Substitutions in a nanobody designed against a VOC family protein

The target was a VOC family protein from Eubacteriales.

Target sequence: MHFNWCTLHVSNLEASVKFYEEIVGLSIDRHYFSGPDKEIIFMGTGETKLELIYQKDQNEISMGKDISIGFETESLEKLMELLKEKEIPVTGGPIQPNPSIRFIYVKDPDGLSVQFAEHIA

Starting nanobody, numbered sequentially like the target: QVQLVESGGGVVQPGRSLRLSCAASGSLDRFVEYGWYRQAPGKQRELVASIRRISGKTNYADSVKGRFTISRDNSKNTMYLQMNSLKPEDTAVYYCYAISGYETPYGEVVEYDYWGQGTQVTVSS

All structures and effects on binding described here were predicted by computation rather than measured.

Trial 1. The substitution I54L was made in CDR2 of the starting design, which served as the reference until a variant outranked it. I54 packed against target L13, E14 and V17 in a helix and H31 and I41 in the strands. The variant ranked level with the reference and was not kept. Leucine still reached L13, E14 and H31, but not V17 or I41, suggesting that this largely nonpolar patch tolerated a differently branched side chain of the same size.

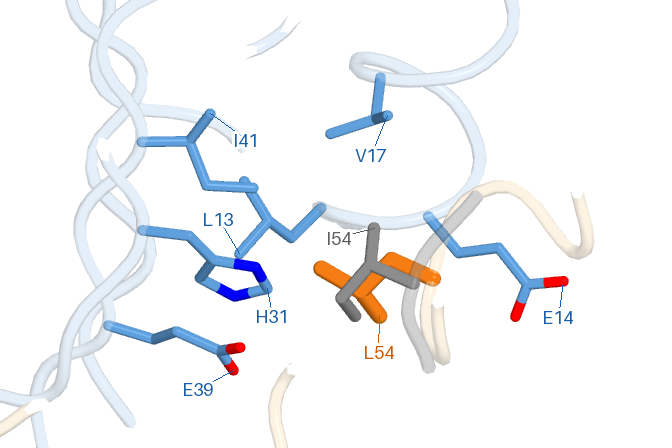
Close-up of I54L with target L13, E14, V17, H31, E39 and I41, showing the old side chain in gray, the new one in orange and the target residues in blue. Each close-up shows one of several predicted models, with close polar atoms joined by dashes; the text follows the consensus of the predictions, so the two can differ.

Trial 2. G101H placed a side chain on a CDR3 glycine whose backbone was hydrogen-bonded to that of target F33. This design was predicted to bind better and became the reference. Histidine preserved the backbone pairing, packed against target Y32 and formed a hydrogen bond to the backbone of target H31. The gain probably arose because its ring offered both a flat packing surface and a polar nitrogen beside the target strand, where glycine offered neither.

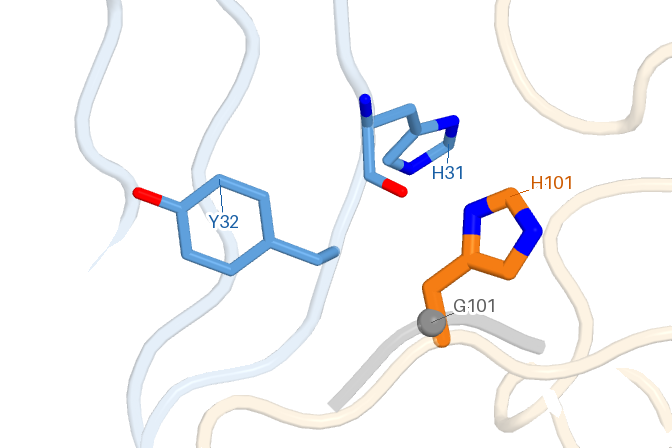
Close-up of G101H beside target H31 and Y32.

Trial 3. E103T shortened a CDR3 residue that lay against target Y32 and S34, hydrogen-bonded to S34 and paired with the backbone of F33. The result was a predicted loss, and E103 was retained. Threonine kept the backbone pairing and the Y32 contact but no longer engaged S34. It was probably too short to reach the loop just beyond the strand.

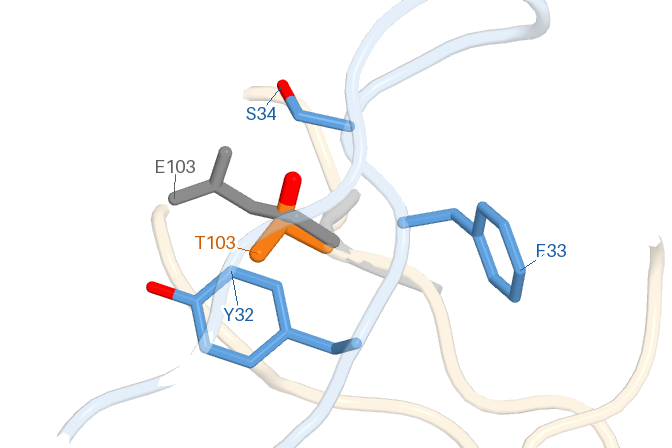
Close-up of E103T with target Y32, F33 and S34.

Trial 4. S100D introduced a negative charge at a CDR3 position with no consistent target contact. The variant ranked lower and was discarded. Aspartate made no lasting contact either, while binder I54 lost its packing against target E14. An indirect effect on the shape or placement of the loops was possible, but the contacts did not establish a cause.

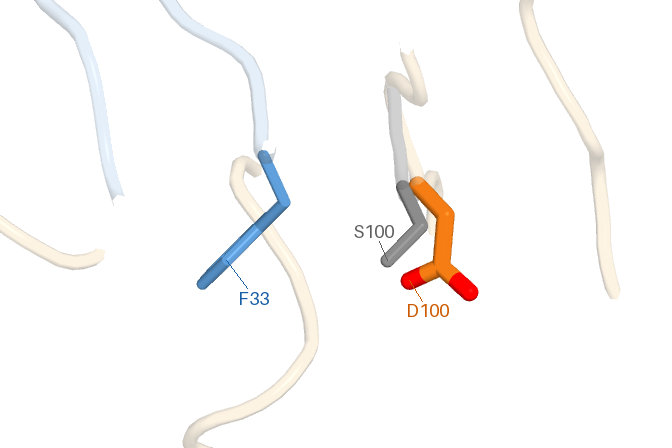
Close-up of S100D near target F33.

Trial 5. S55T added a methyl group to a CDR2 serine that only grazed target V17, E21 and I28. It ranked higher, and the reference now carried G101H and S55T. Threonine touched the same residues just as lightly, so the contacts did not account for the gain. Its branched side chain may have steadied the loop next to I54.

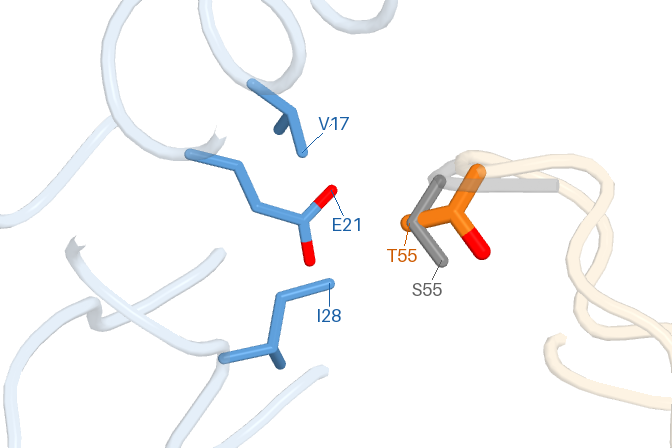
Close-up of S55T with target V17, E21 and I28.

Trial 6. R30I and F31V were introduced together in CDR1, where both original residues brushed target F33. A large predicted loss followed, and neither was kept. The variant could not be placed on the target with confidence, so its contacts could not be interpreted. Removing a charge and an aromatic ring in favor of adjacent β-branched residues may have reshaped CDR1, but the share of each substitution was unknown.

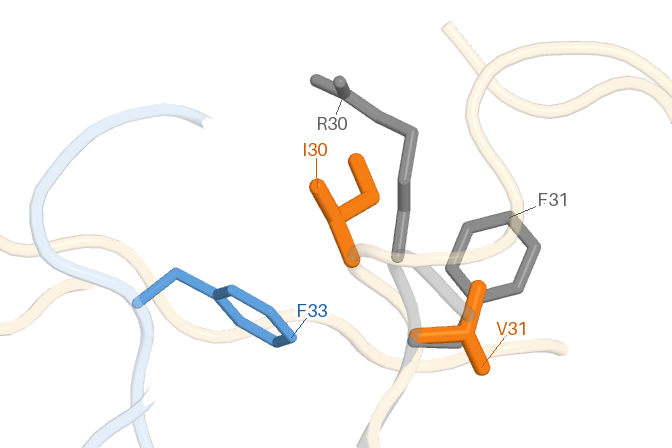
Close-up of R30I and F31V near target F33.

Trial 7. F31Y added a hydroxyl to the CDR1 ring that lightly touched target F33. Predicted binding was essentially unchanged, and the reference stood. Tyrosine made the same marginal contact, and its hydroxyl apparently found no partner on the target.

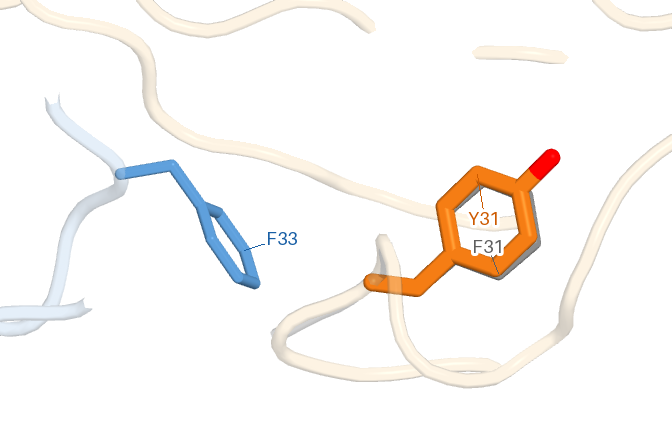
Close-up of F31Y near target F33.

Trial 8. D29N neutralized another CDR1 residue in glancing contact with target F33. The variant ranked about the same and was not adopted. Asparagine remained at the margin of F33, suggesting that the charge at this position mattered little.

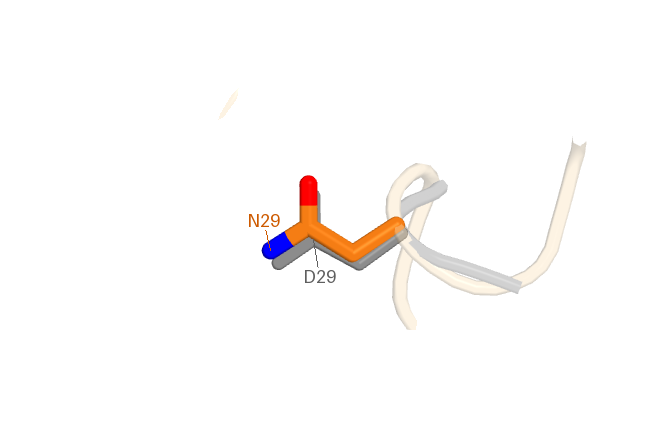
Close-up of D29N, with no target residue near enough to be drawn.

Trial 9. S100D was tried on the reference containing T55, in which binder S100 just reached target F33. The design was predicted to bind worse, and serine stayed. Aspartate lost that faint contact, although binder R52 gained packing against target I28. With losses on both backgrounds, aspartate appeared poorly suited to the position, perhaps because its charge disturbed CDR3 just ahead of the strand-pairing segment.

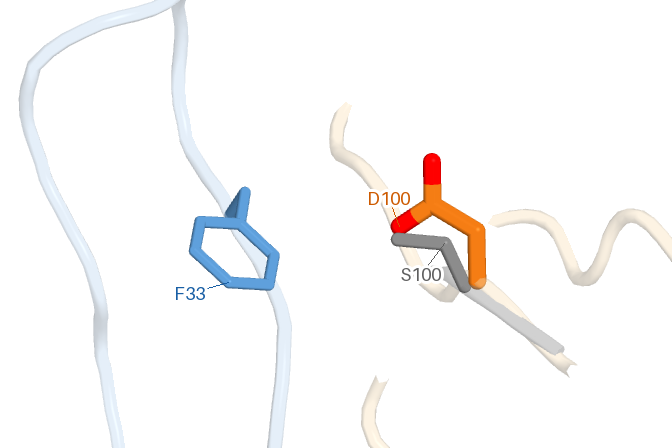
Close-up of S100D on the T55 background, near target F33.

Trial 10. V32Y in CDR1 was combined with R53H in CDR2. Binder V32 packed against target H31, and R53 formed a salt bridge with target E39. The pair ranked far lower and was rejected. The new tyrosine still lay against H31, and binder R30 gained contact with target P36, but H53 offered E39 a hydrogen bond in place of the salt bridge. Exchanging arginine for a shorter, mostly neutral residue was a plausible cause, although the bulk of tyrosine could also have contributed.

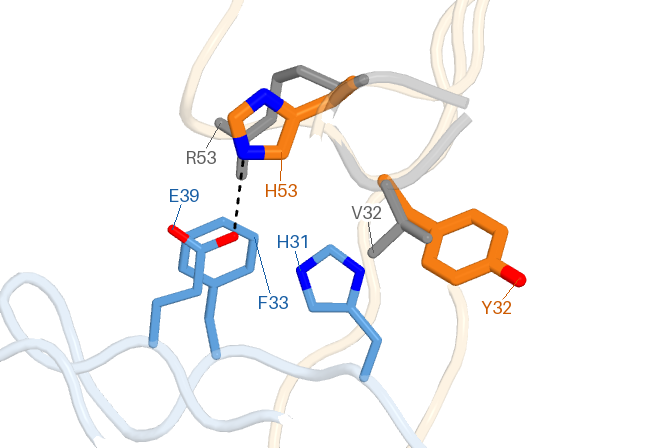
Close-up of V32Y and R53H with target H31, F33 and E39.

Trial 11. Y102M replaced a CDR3 aromatic residue that rested against target F33. There was no clear predicted gain or loss, so tyrosine remained. Methionine packed against F33 and also reached target G35. A flexible nonpolar chain thus seemed to serve as well as a ring.

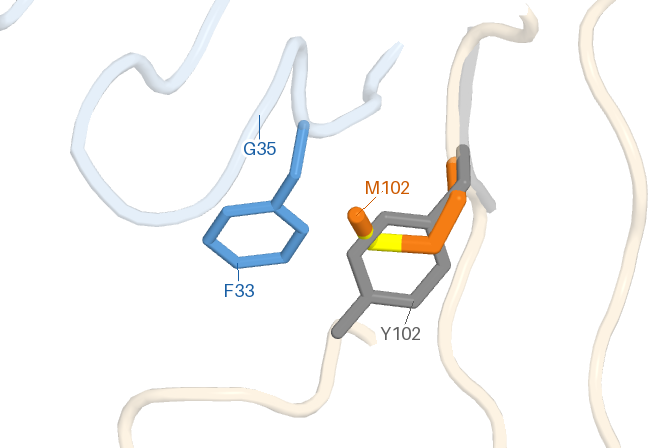
Close-up of Y102M with target F33 and G35.

Trial 12. F31L exchanged the CDR1 phenylalanine bordering target F33 for an aliphatic residue. It ranked alongside the reference and was set aside. Leucine touched F33 just as faintly, implying that position 31 of the binder did not require aromatic character.

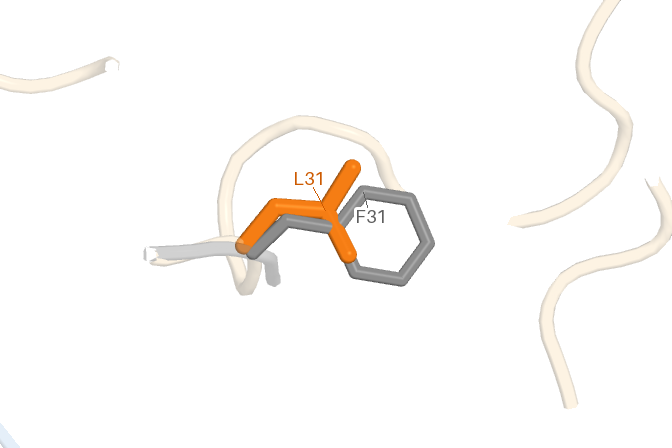
Close-up of F31L, with no target residue near enough to be drawn.

Trial 13. F31V was paired with R53D, altering the residue that skimmed target F33 and the arginine that bridged to target E39. This variant was predicted to bind far worse and was dropped. Valine kept the light F33 contact, whereas D53 put a negative charge close to E39. Elsewhere in CDR2, R52 gained a salt bridge with target E21 and packing on I28, and packing on target V17 passed from I54 to T55. Repulsion from E39 was the likeliest explanation, but F31V had now appeared in two large losses and could not be cleared.

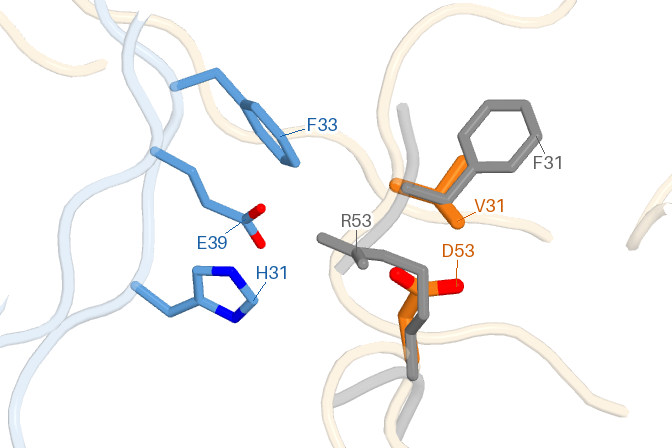
Close-up of F31V and R53D with target H31, F33 and E39.

Trial 14. I54R put a long, charged side chain in place of the CDR2 isoleucine seated among target L13, E14, V17, H31 and I41. The predicted loss was large, and I54 was kept. No reliable binding arrangement emerged for the variant. Since leucine had been tolerated, the patch probably required a compact hydrophobic residue and could not accommodate the length and charge of arginine, even with E14 nearby.

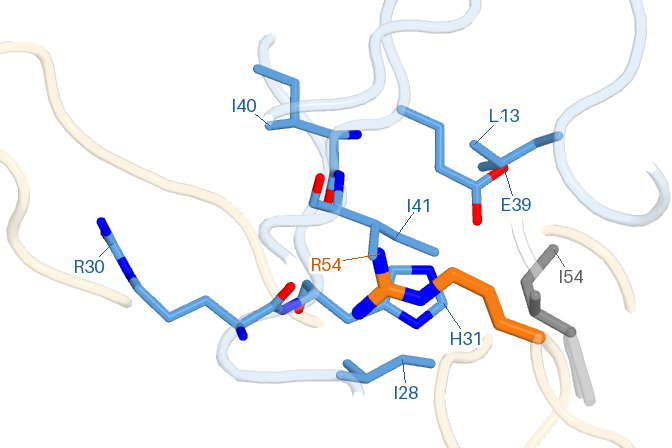
Close-up of I54R, with the variant superposed on the reference pose, among target L13, I28, R30, H31, E39, I40 and I41.

Trial 15. D29T placed a neutral, branched residue at the CDR1 position that skirted target F33. The ranking hardly moved, and the reference was unchanged. Like asparagine, threonine made only slight contact with F33, consistent with a peripheral position that accepted various small polar residues.

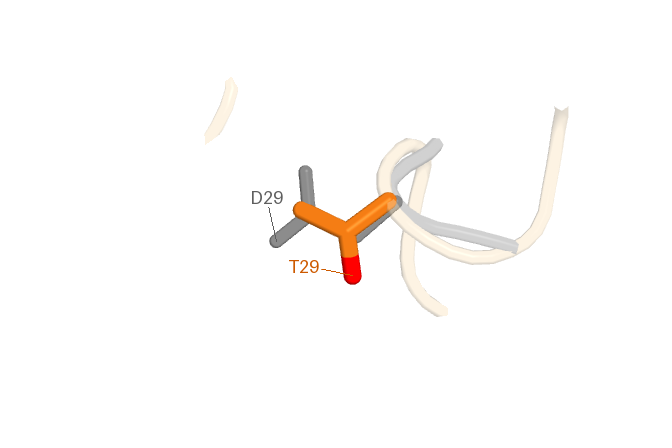
Close-up of D29T, with no target residue near enough to be drawn.

Trial 16. T55Y enlarged the CDR2 residue lying loosely against target V17, E21 and I28. The design was predicted to bind about as well as the reference, which kept threonine. Tyrosine packed along target E14, K18 and E22 and hydrogen-bonded to E22. Binder R52 gained a salt bridge with E21 and packing on I28, while I54 lost E14. The added contacts may have been offset by this rearrangement, or may have been worth little on such a polar surface.

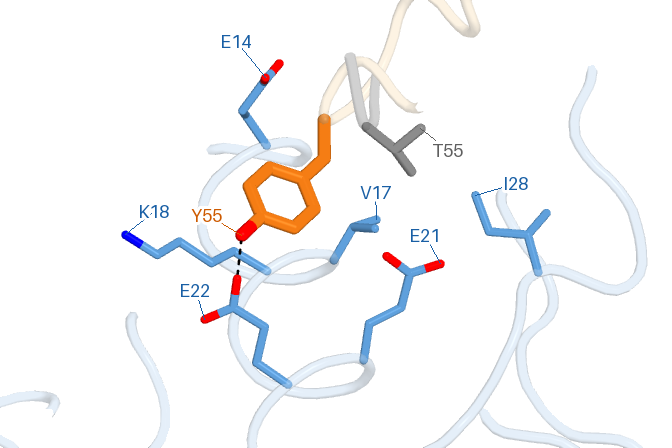
Close-up of T55Y with target E14, V17, K18, E21, E22 and I28.

Trial 17. R52I in CDR2 was combined with Y102E in CDR3. In the reference, R52 made only slight contact with target I28 and H31, and Y102 packed against target F33. The combination gave a predicted gain and became the reference. I52 had no persistent target contact, and E102 only brushed F33, so the contacts left the improvement unexplained. A change in loop conformation or charge balance was conceivable, and neither substitution could be credited alone.

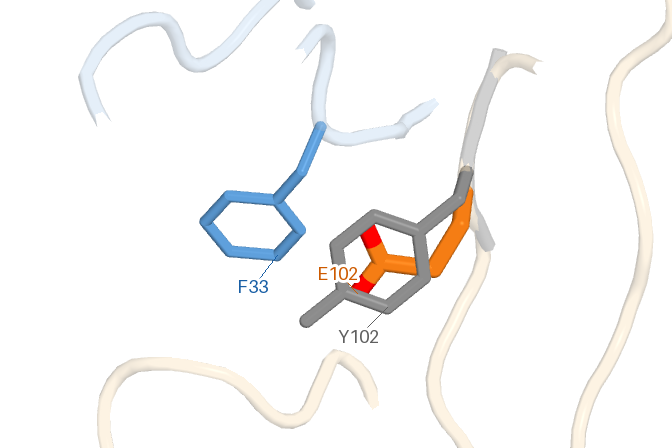
Close-up of Y102E near target F33.

Trial 18. R30L replaced a CDR1 arginine that, in the updated reference, packed against target F33 and hydrogen-bonded to the backbone of G35 and P36. The variant ranked lower, and arginine was retained. Leucine made only faint contact with F33 and P36. It probably lacked the reach and the hydrogen-bond donors needed to hold this target loop, which may also have contributed to the loss with R30I in trial 6.

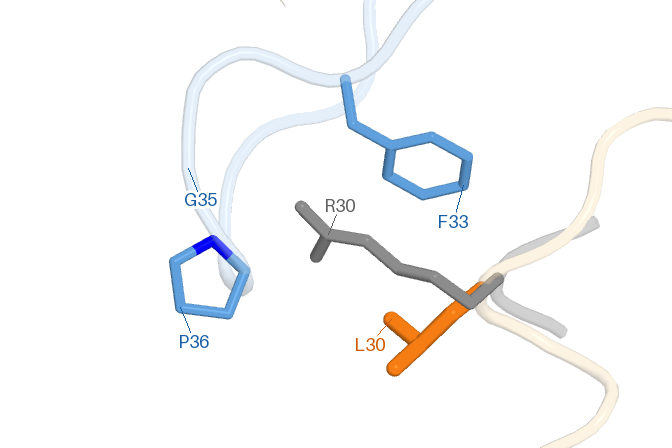
Close-up of R30L with target F33, G35 and P36.

The best design overall was that of trial 17, carrying R52I, S55T, G101H and Y102E. It ranked far higher than the starting nanobody, and its interface was predicted with confidence.

Final sequence: QVQLVESGGGVVQPGRSLRLSCAASGSLDRFVEYGWYRQAPGKQRELVASIIRITGKTNYADSVKGRFTISRDNSKNTMYLQMNSLKPEDTAVYYCYAISHEETPYGEVVEYDYWGQGTQVTVSS

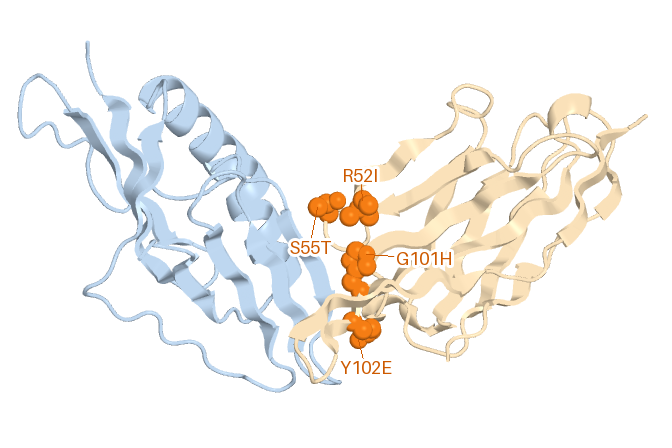
The whole final complex, with the target in pale blue, the binder in pale orange and the side chains that differ from the start as orange spheres.

The predictions favored a binder whose CDR3 paired with the target strand at F33 through the backbone at positions 101 and 103. Histidine at 101 added packing on target Y32 and a hydrogen bond to the H31 backbone, while the long, polar glutamate at 103 reached S34. In CDR2, the preference was for a medium-sized hydrophobic residue at 54, between the target helix and strands, threonine over serine at 55, and arginine at 53 opposite target E39, although R53 was never changed alone. In CDR1, arginine at 30 suited the target's G35–P36 loop. Binder V32 on target H31, V109 on target Y32 and a salt bridge from K57 to target E21 completed the interface, but none was tested in isolation.

The predictions disfavored arginine at 54, aspartate at 100, threonine at 103 and leucine at 30, as well as combinations that removed the salt bridge to E39 or put valine at 31. Binder positions 29, 31 and 102 otherwise tolerated the substitutions tried, and I52 with E102 was favored as a pair. Additional contacts did not by themselves improve predicted binding, and the favored design preserved the strand pairing, the hydrophobic packing at 54 and the charge complementarity with E39.